# Mutating an antibody Fv against chloroplast ribosomal protein L18

The target is chloroplast ribosomal protein L18 from Micromonas: MSASVKTIGRGEQLHHLLVFFSNRAVYAQVLRKVDSHIVAAASTTEKVLRATLTNLGNEDAAASVGRVVAERSIAAGIHVVHFNRPKGKRFHGKLRTLIDNMRDAGLPLK

The starting Fv (chains numbered sequentially and prefixed H: and L:, with target residues unprefixed): VH: QVQLVQSGAEVKKPGASVKVSCKASGYKSKYYYIHWVRQAPGQGLEWMGEILLSNGSANYNEKFKSRVTMTRDTSTSTVYMELSSLRSEDTAVYYCARRSRGGSFGLWGQGTTVTVSS VL: DIQMTQSPSSLSASVGDRVTITCRASQGIYSYLAWYQQKPGKAPKLLIYSASDLQTGVPSRFSGSGSGTDFTFTISSLQPEDIATYYCQQAKSFPKTFGQGTKLEIK

Every structure and outcome here is computed rather than measured, with each effect judged by comparing predicted interfaces.

## L:tyrosine 32 to valine and L:phenylalanine 94 to arginine

Q: What happens when two light-chain rings become a branched and a charged side chain?

A: The variant is predicted to bind worse, so the starting design remains the running best. L:Tyr32 rests against Ile74 and His79 and hydrogen-bonds to the Ile78 backbone, whereas L:Val32 meets Gly106 in a shifted pose. L:Arg94 turns packing against Glu71 into a salt bridge but lies near Arg67, which may repel it. Either mutation could be responsible.

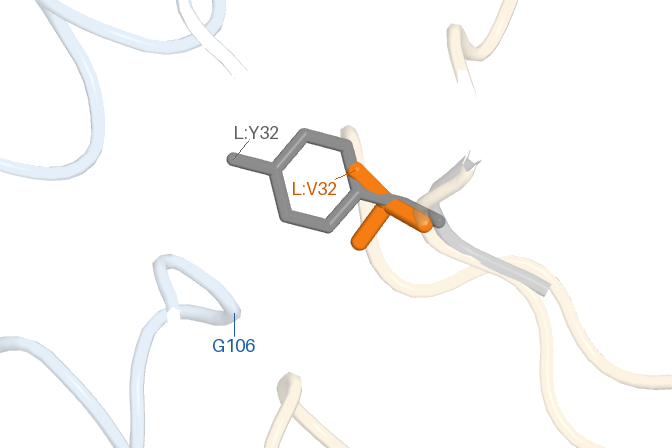
L:tyrosine 32 to valine near Gly106, with the old binder laid onto the new pose (old side chain gray, new orange, target blue). Dashes in these pictures mark polar contacts in a single prediction; the text follows the consensus of the predictions, so the two can differ.

## H:tyrosine 31 to aspartate and H:asparagine 59 to glutamate

Q: How does the target respond to added negative charge?

A: The pair is predicted to be strongly deleterious and is dropped. H:Tyr31 lies against Glu59, Asp60 and Thr97, while H:Asn59 only grazes Arg67. The variant cannot be placed reliably, but an aspartate facing acidic residues plausibly trades packing for repulsion.

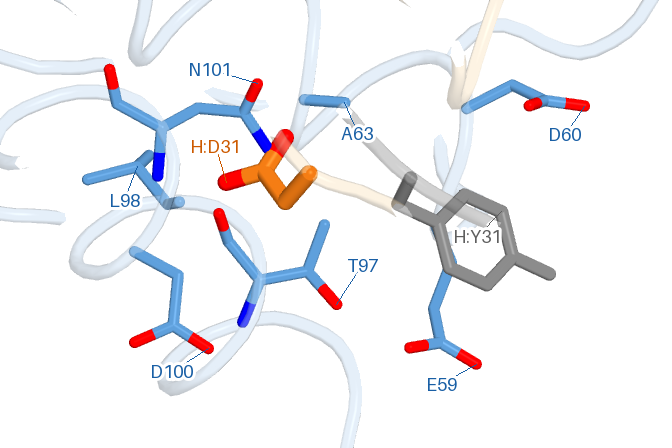
H:tyrosine 31 to aspartate, laid onto the earlier pose beside Glu59, Asp60 and Thr97.

## H:tyrosine 33 to arginine

Q: Can arginine stand in for this tyrosine?

A: Binding is predicted to be far worse, and tyrosine stays. H:Tyr33 both leans on and hydrogen-bonds to Arg67. No dependable pose emerges with H:Arg33, perhaps because it removes the ring and sets like charges together.

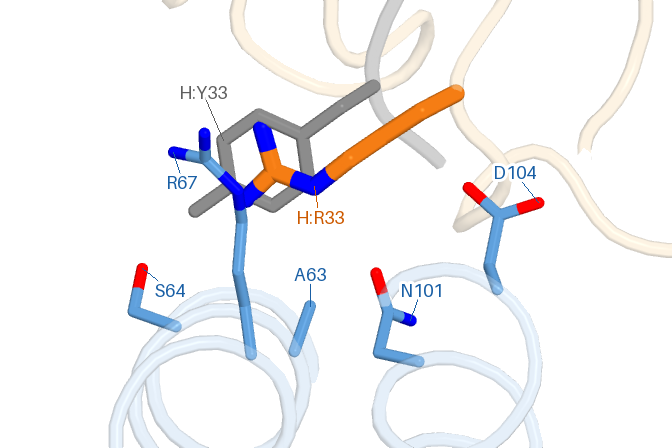
H:tyrosine 33 to arginine, with Ala63, Ser64 and Arg67.

## H:glutamate 50 to aspartate and L:tyrosine 32 to glycine

Q: What follows from shortening an acid and removing a ring?

A: The combination is predicted to be neutral and is not adopted. H:Asp50 keeps the salt bridge to Arg67 without the glutamate's packing. L:Gly32 gives up the contacts with Ile74, Ile78 and His79. New packing of H:Arg99 against Asp104 and L:Phe94 against Arg67 may compensate.

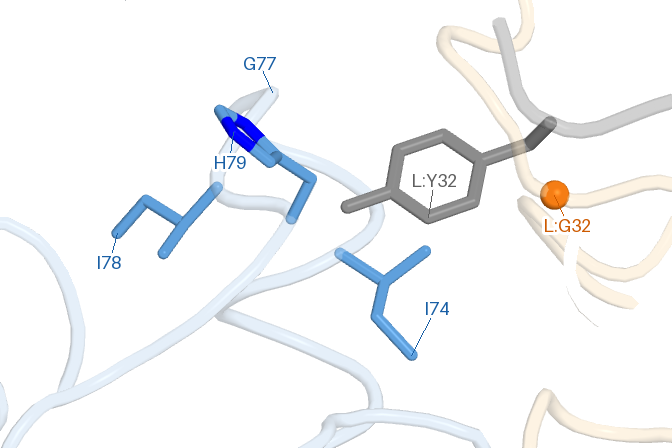
L:tyrosine 32 to glycine, with Ile74, Gly77, Ile78 and His79.

## H:tyrosine 32 to arginine

Q: Does a positive charge suit this position?

A: It is predicted to be beneficial, and the variant becomes the running best. H:Tyr32 merely brushes Asn101 and Asp104, whereas H:Arg32 lies along Asp100 and Asp104 and forms a salt bridge with the latter. Matching this acidic patch apparently outweighs losing H:Arg98's bridge to Asp104 and H:Tyr33's hydrogen bond to Arg67.

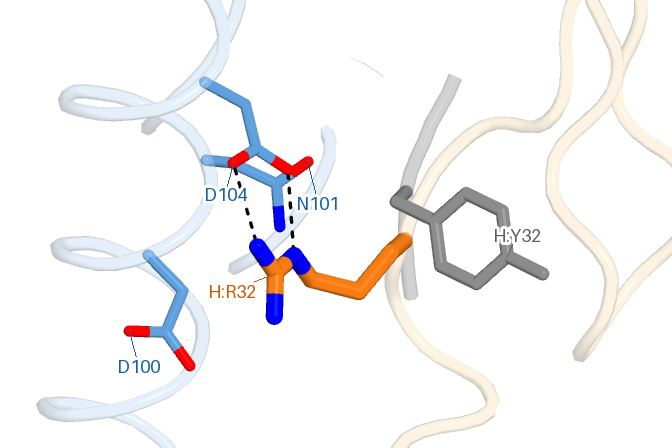
H:tyrosine 32 to arginine, with Asp100, Asn101 and Asp104.

## H:arginine 32 to tyrosine and L:alanine 91 to glycine

Q: What if the tyrosine returns alongside a light-chain glycine?

A: This is predicted to be highly damaging, so H:Arg32 and L:Ala91 stay. The tyrosine again hardly reaches the acidic patch, although H:Arg98 regains its bridge. L:Gly91 exchanges faint contact with Ala105 for faint contact with Ile74. Losing the arginine probably explains part of the decline.

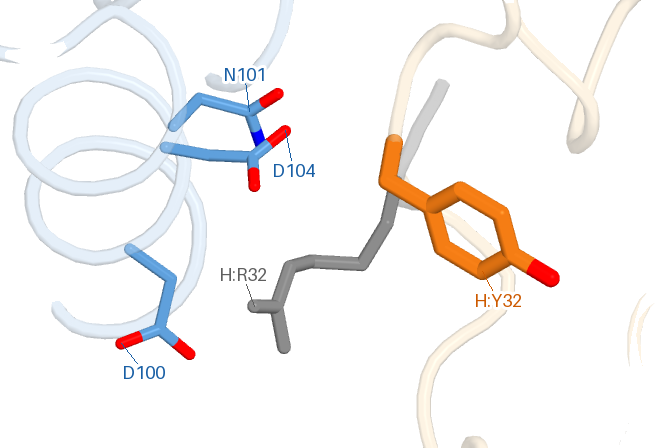
H:arginine 32 to tyrosine, with Asp100, Asn101 and Asp104.

## H:tyrosine 33 to asparagine and L:tyrosine 32 to glycine

Q: Can smaller residues replace a tyrosine on each chain?

A: The variant is predicted to bind far worse and is discarded. It lacks the rings that meet Arg67 on one side and Ile74 and Gly106 on the other, and its pose is uncertain. Since L:Gly32 is tolerated in an earlier combination, suspicion falls on H:Asn33, though the backgrounds differ.

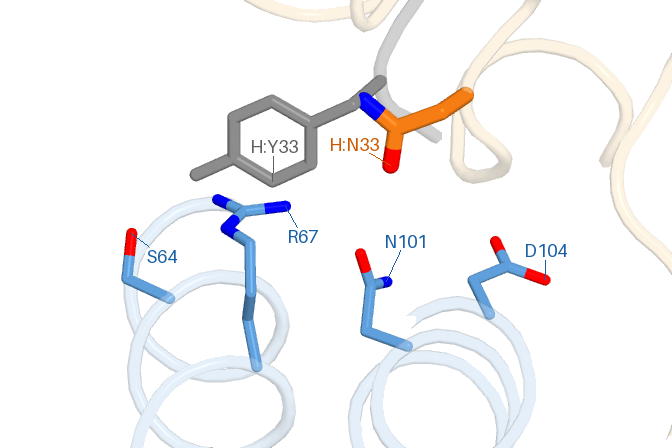
H:tyrosine 33 to asparagine, with Ser64, Arg67, Asn101 and Asp104.

## H:serine 54 to aspartate and L:serine 50 to threonine

Q: What comes of enlarging two serines?

A: A strongly deleterious effect is predicted, and both serines stay. H:Ser54 hydrogen-bonds to Asp60, and the L:Ser50 backbone to Lys6. With no trustworthy pose for the variant, repulsion between H:Asp54 and Asp60 is only a reasonable guess.

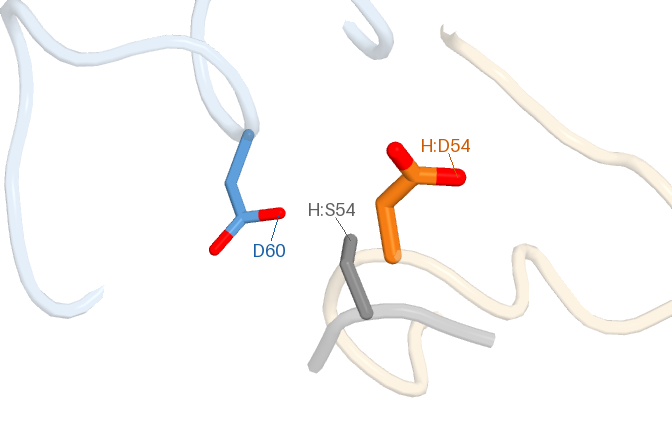
H:serine 54 to aspartate, laid onto the earlier pose beside Asp60.

## H:tyrosine 31 to asparagine and H:asparagine 59 to glutamine

Q: How do uncharged amides fare at these positions?

A: They are predicted to be damaging together and are not kept. H:Asn31 retains the Thr97 contact and backbone bond to Asn101, but replaces packing against Glu59 and Asp60 with a hydrogen bond to Asp60. H:Gln59 still only skims Arg67. The ring's broad surface may be worth more than added polar contacts.

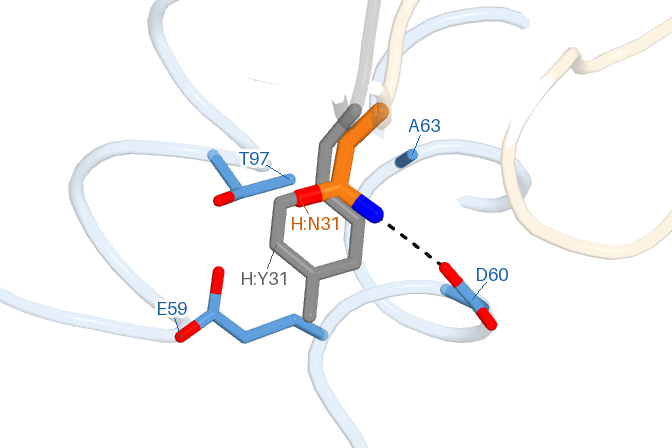
H:tyrosine 31 to asparagine, with Glu59, Asp60, Ala63 and Thr97.

## H:lysine 28 to arginine and H:tyrosine 33 to phenylalanine

Q: Do two conservative mutations make a difference?

A: The pair is predicted to be advantageous and joins H:Arg32 in the running best. H:Lys28 has no stable partner, whereas H:Arg28 forms a salt bridge with Glu59, hydrogen-bonds to Thr97 and lies against Arg96 despite their like charges. H:Phe33 preserves ring contact with Arg67. The new contacts point toward the arginine, but neither mutation is tested alone.

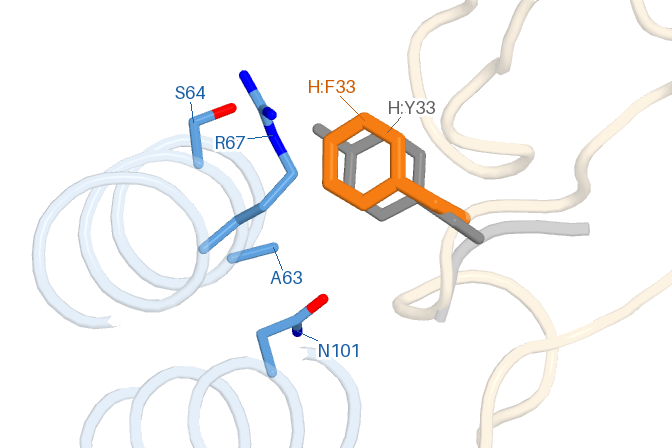
H:tyrosine 33 to phenylalanine, with Ala63, Ser64, Arg67 and Asn101.

## L:alanine 91 to threonine

Q: What does a larger, polar residue do here?

A: Worse binding is predicted, so alanine stays. Neither residue touches the target consistently, and L:Phe94 gains contact with Arg67. The contacts do not explain this result.

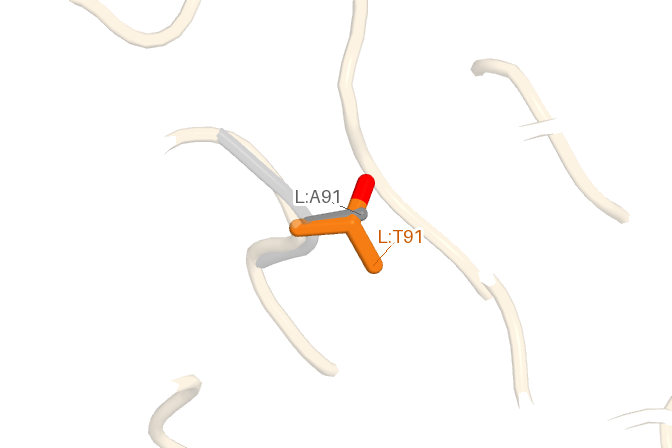
L:alanine 91 to threonine, with no target residue near enough to draw.

## H:serine 100 to glycine and L:tyrosine 30 to serine

Q: What is the effect of trimming a side chain on each chain?

A: It is predicted to be severely damaging, and the running best stands. L:Ser30 hydrogen-bonds to His79 in place of the tyrosine's packing against Gly77. H:Gly100, like the serine, scarcely reaches Arg103 and Asp104. Elsewhere, L:Lys96 loses its salt bridge to Glu71, which may add to the cost.

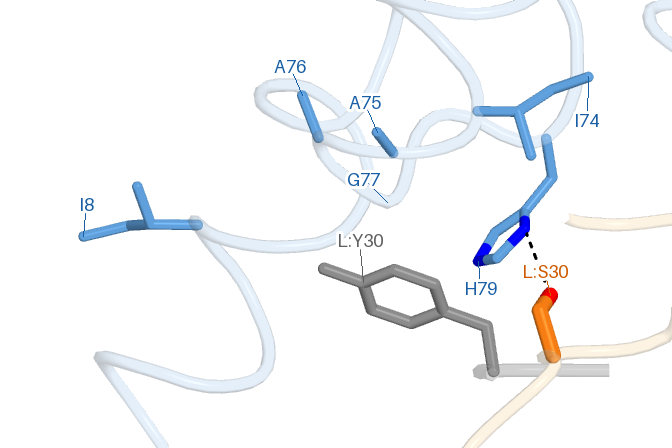
L:tyrosine 30 to serine, with Ala76, Gly77 and His79.

## L:phenylalanine 94 to tyrosine

Q: How does adding a hydroxyl to this ring play out?

A: The mutation is predicted to be deleterious and is set aside. Both rings sit against Glu71, so the contacts offer no clear reason.

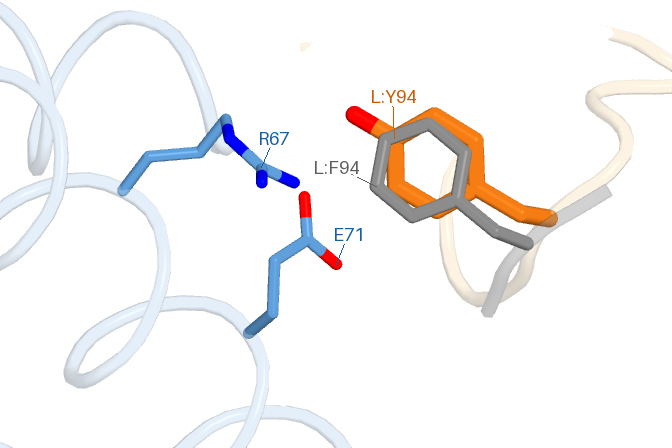
L:phenylalanine 94 to tyrosine, with Arg67 and Glu71.

## L:tyrosine 30 to serine

Q: What does this serine do by itself?

A: The variant is predicted to bind worse, so L:Tyr30 remains. The hydrogen bond to His79 apparently does not repay the lost packing against Gly77. The decline is milder than with H:Gly100 present, suggesting that the glycine adds a cost in that pair.

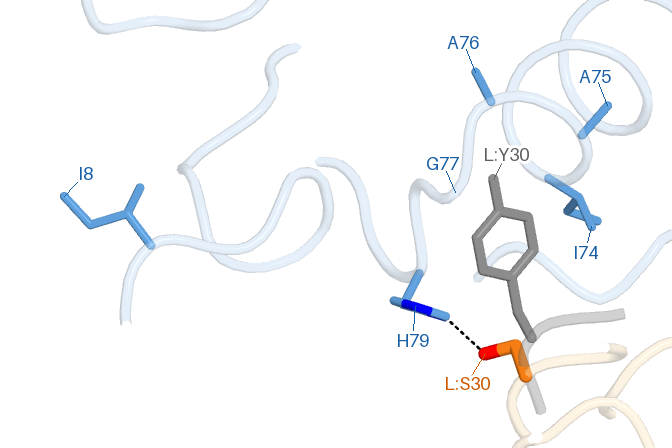
L:tyrosine 30 to serine, with Ile74, Gly77 and His79.

## L:phenylalanine 94 to arginine

Q: How does this arginine behave without a partner mutation?

A: It is predicted to be strongly deleterious and is rejected. L:Arg94 replaces ring packing with a salt bridge to Glu71, but H:Arg99 and L:Lys96 lose theirs. It also sits near Arg67. The extra charge seems to compete for an acid that is already well paired.

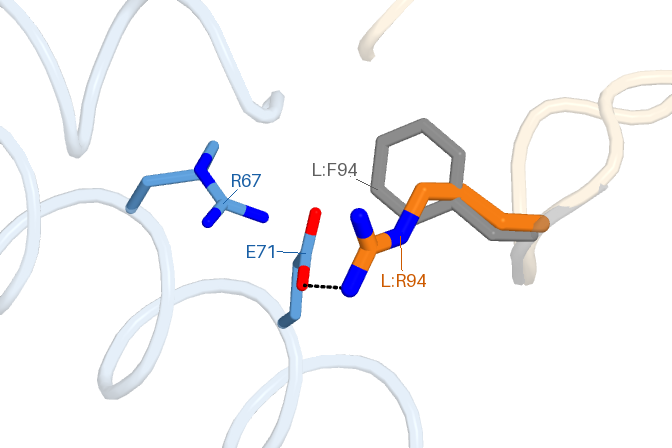
L:phenylalanine 94 to arginine, with Arg67 and Glu71.

## H:serine 100 to glycine and L:alanine 91 to threonine

Q: What happens when these mutations in the CDR3 loops meet?

A: Far worse binding is predicted, and neither is kept. Both positions make at most glancing contact, yet H:Arg99 exchanges its Glu71 salt bridge for a hydrogen bond to the Asp104 backbone. H:Glu50 and H:Leu52 also lose packing against Arg67 and Ala63. The decline exceeds that of L:Thr91 alone, possibly because glycine loosens the loop carrying H:Arg99.

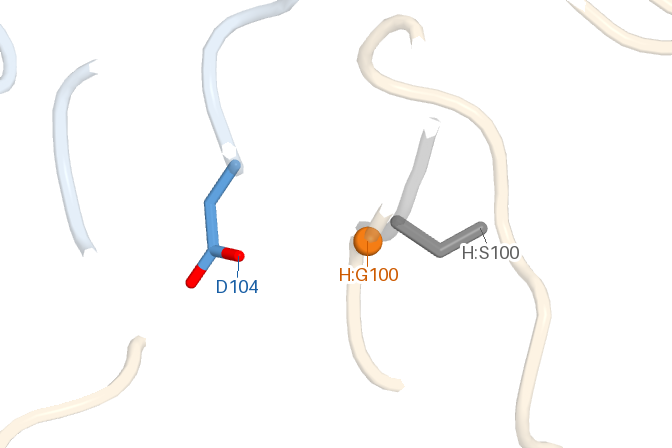
H:serine 100 to glycine, with Asp104.

## H:serine 100 to glycine and L:phenylalanine 94 to tyrosine

Q: And if the glycine accompanies the added hydroxyl?

A: The combination is predicted to be damaging, leaving the running best unchanged. L:Tyr94 now hydrogen-bonds to Arg67 and Glu71, while H:Gly100 stays peripheral. L:Lys96 loses its Glu71 bridge and H:Glu50 its packing against Arg67, which may outweigh the new bonds.

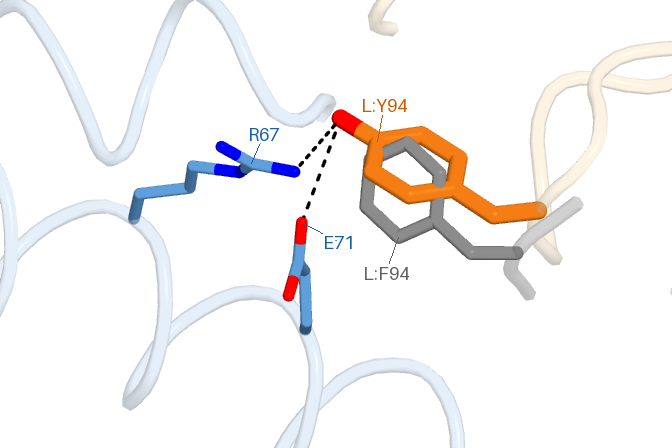
L:phenylalanine 94 to tyrosine, beside Arg67 and Glu71.

## H:serine 57 to leucine and H:serine 100 to glycine

Q: How does a new hydrophobic side chain fare alongside the glycine?

A: The variant is predicted to bind worse and is not adopted. H:Leu57 settles against Thr52, which the serine only grazes, and H:Gly100 remains marginal. The L:Lys96 bridge and H:Glu50 packing again disappear. Similar losses in other H:Gly100 variants hint at the glycine, but the leucine's own effect is unknown.

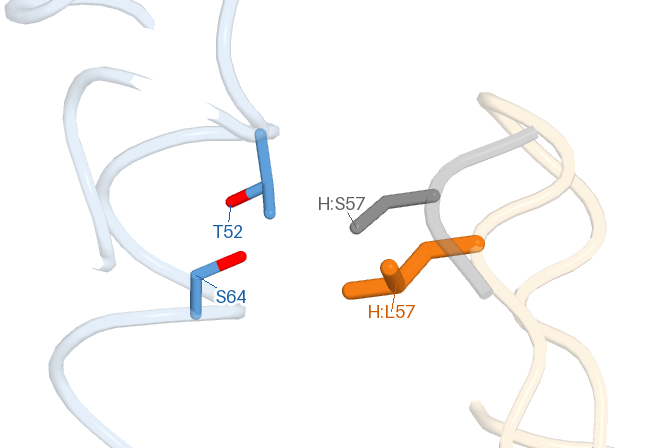
H:serine 57 to leucine, with Thr52 and Ser64.

## What the predictions favor for this target

The best design overall carries H:lysine 28 to arginine, H:tyrosine 32 to arginine and H:tyrosine 33 to phenylalanine. It is predicted to bind far better than the start, with moderate confidence in the modelled interface.

Its sequence is: VH: QVQLVQSGAEVKKPGASVKVSCKASGYRSKYRFIHWVRQAPGQGLEWMGEILLSNGSANYNEKFKSRVTMTRDTSTSTVYMELSSLRSEDTAVYYCARRSRGGSFGLWGQGTTVTVSS VL: DIQMTQSPSSLSASVGDRVTITCRASQGIYSYLAWYQQKPGKAPKLLIYSASDLQTGVPSRFSGSGSGTDFTFTISSLQPEDIATYYCQQAKSFPKTFGQGTKLEIK

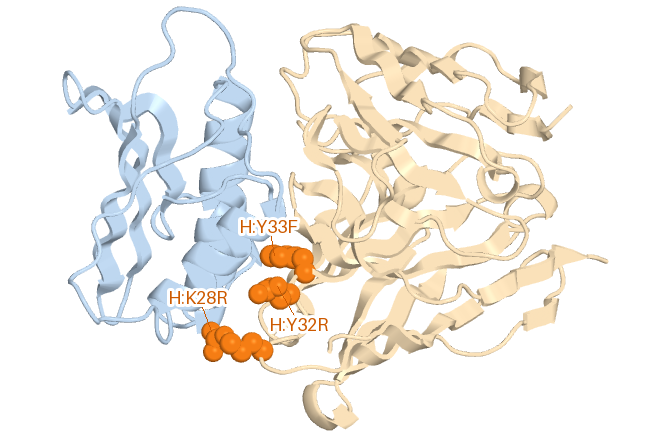
The final complex, with the target pale blue, the binder pale orange and the mutated side chains as orange spheres.

The predictions favor arginines facing the target's acidic patches. H:Arg32, the only gain isolated as a single mutation, pairs with Asp100 and Asp104, and H:Arg28 reaches Glu59. Around Glu59 and Asp60, they favor the ring of H:Tyr31 and the uncharged polar H:Ser54 and H:Asn55, with H:Leu52 against neighboring Ala63. Arg67 appears best served by an aromatic residue, H:Phe33, together with an acid, H:Glu50.

At Glu71, the favored arrangement is salt bridges from H:Arg99 and L:Lys96 beside the nonpolar ring of L:Phe94, which does better than tyrosine or arginine. L:Tyr30 is preferred over serine against Gly77, while L:Tyr32 covers Ile74 and Gly106 but is dispensable in one combination. L:Ala91 and probably H:Ser100 are worth keeping despite little direct contact.

The predictions argue against acids facing Glu59 or Asp60, arginine in place of the rings beside Arg67, and new polar contacts that come at the expense of existing ring packing or the Glu71 salt bridges.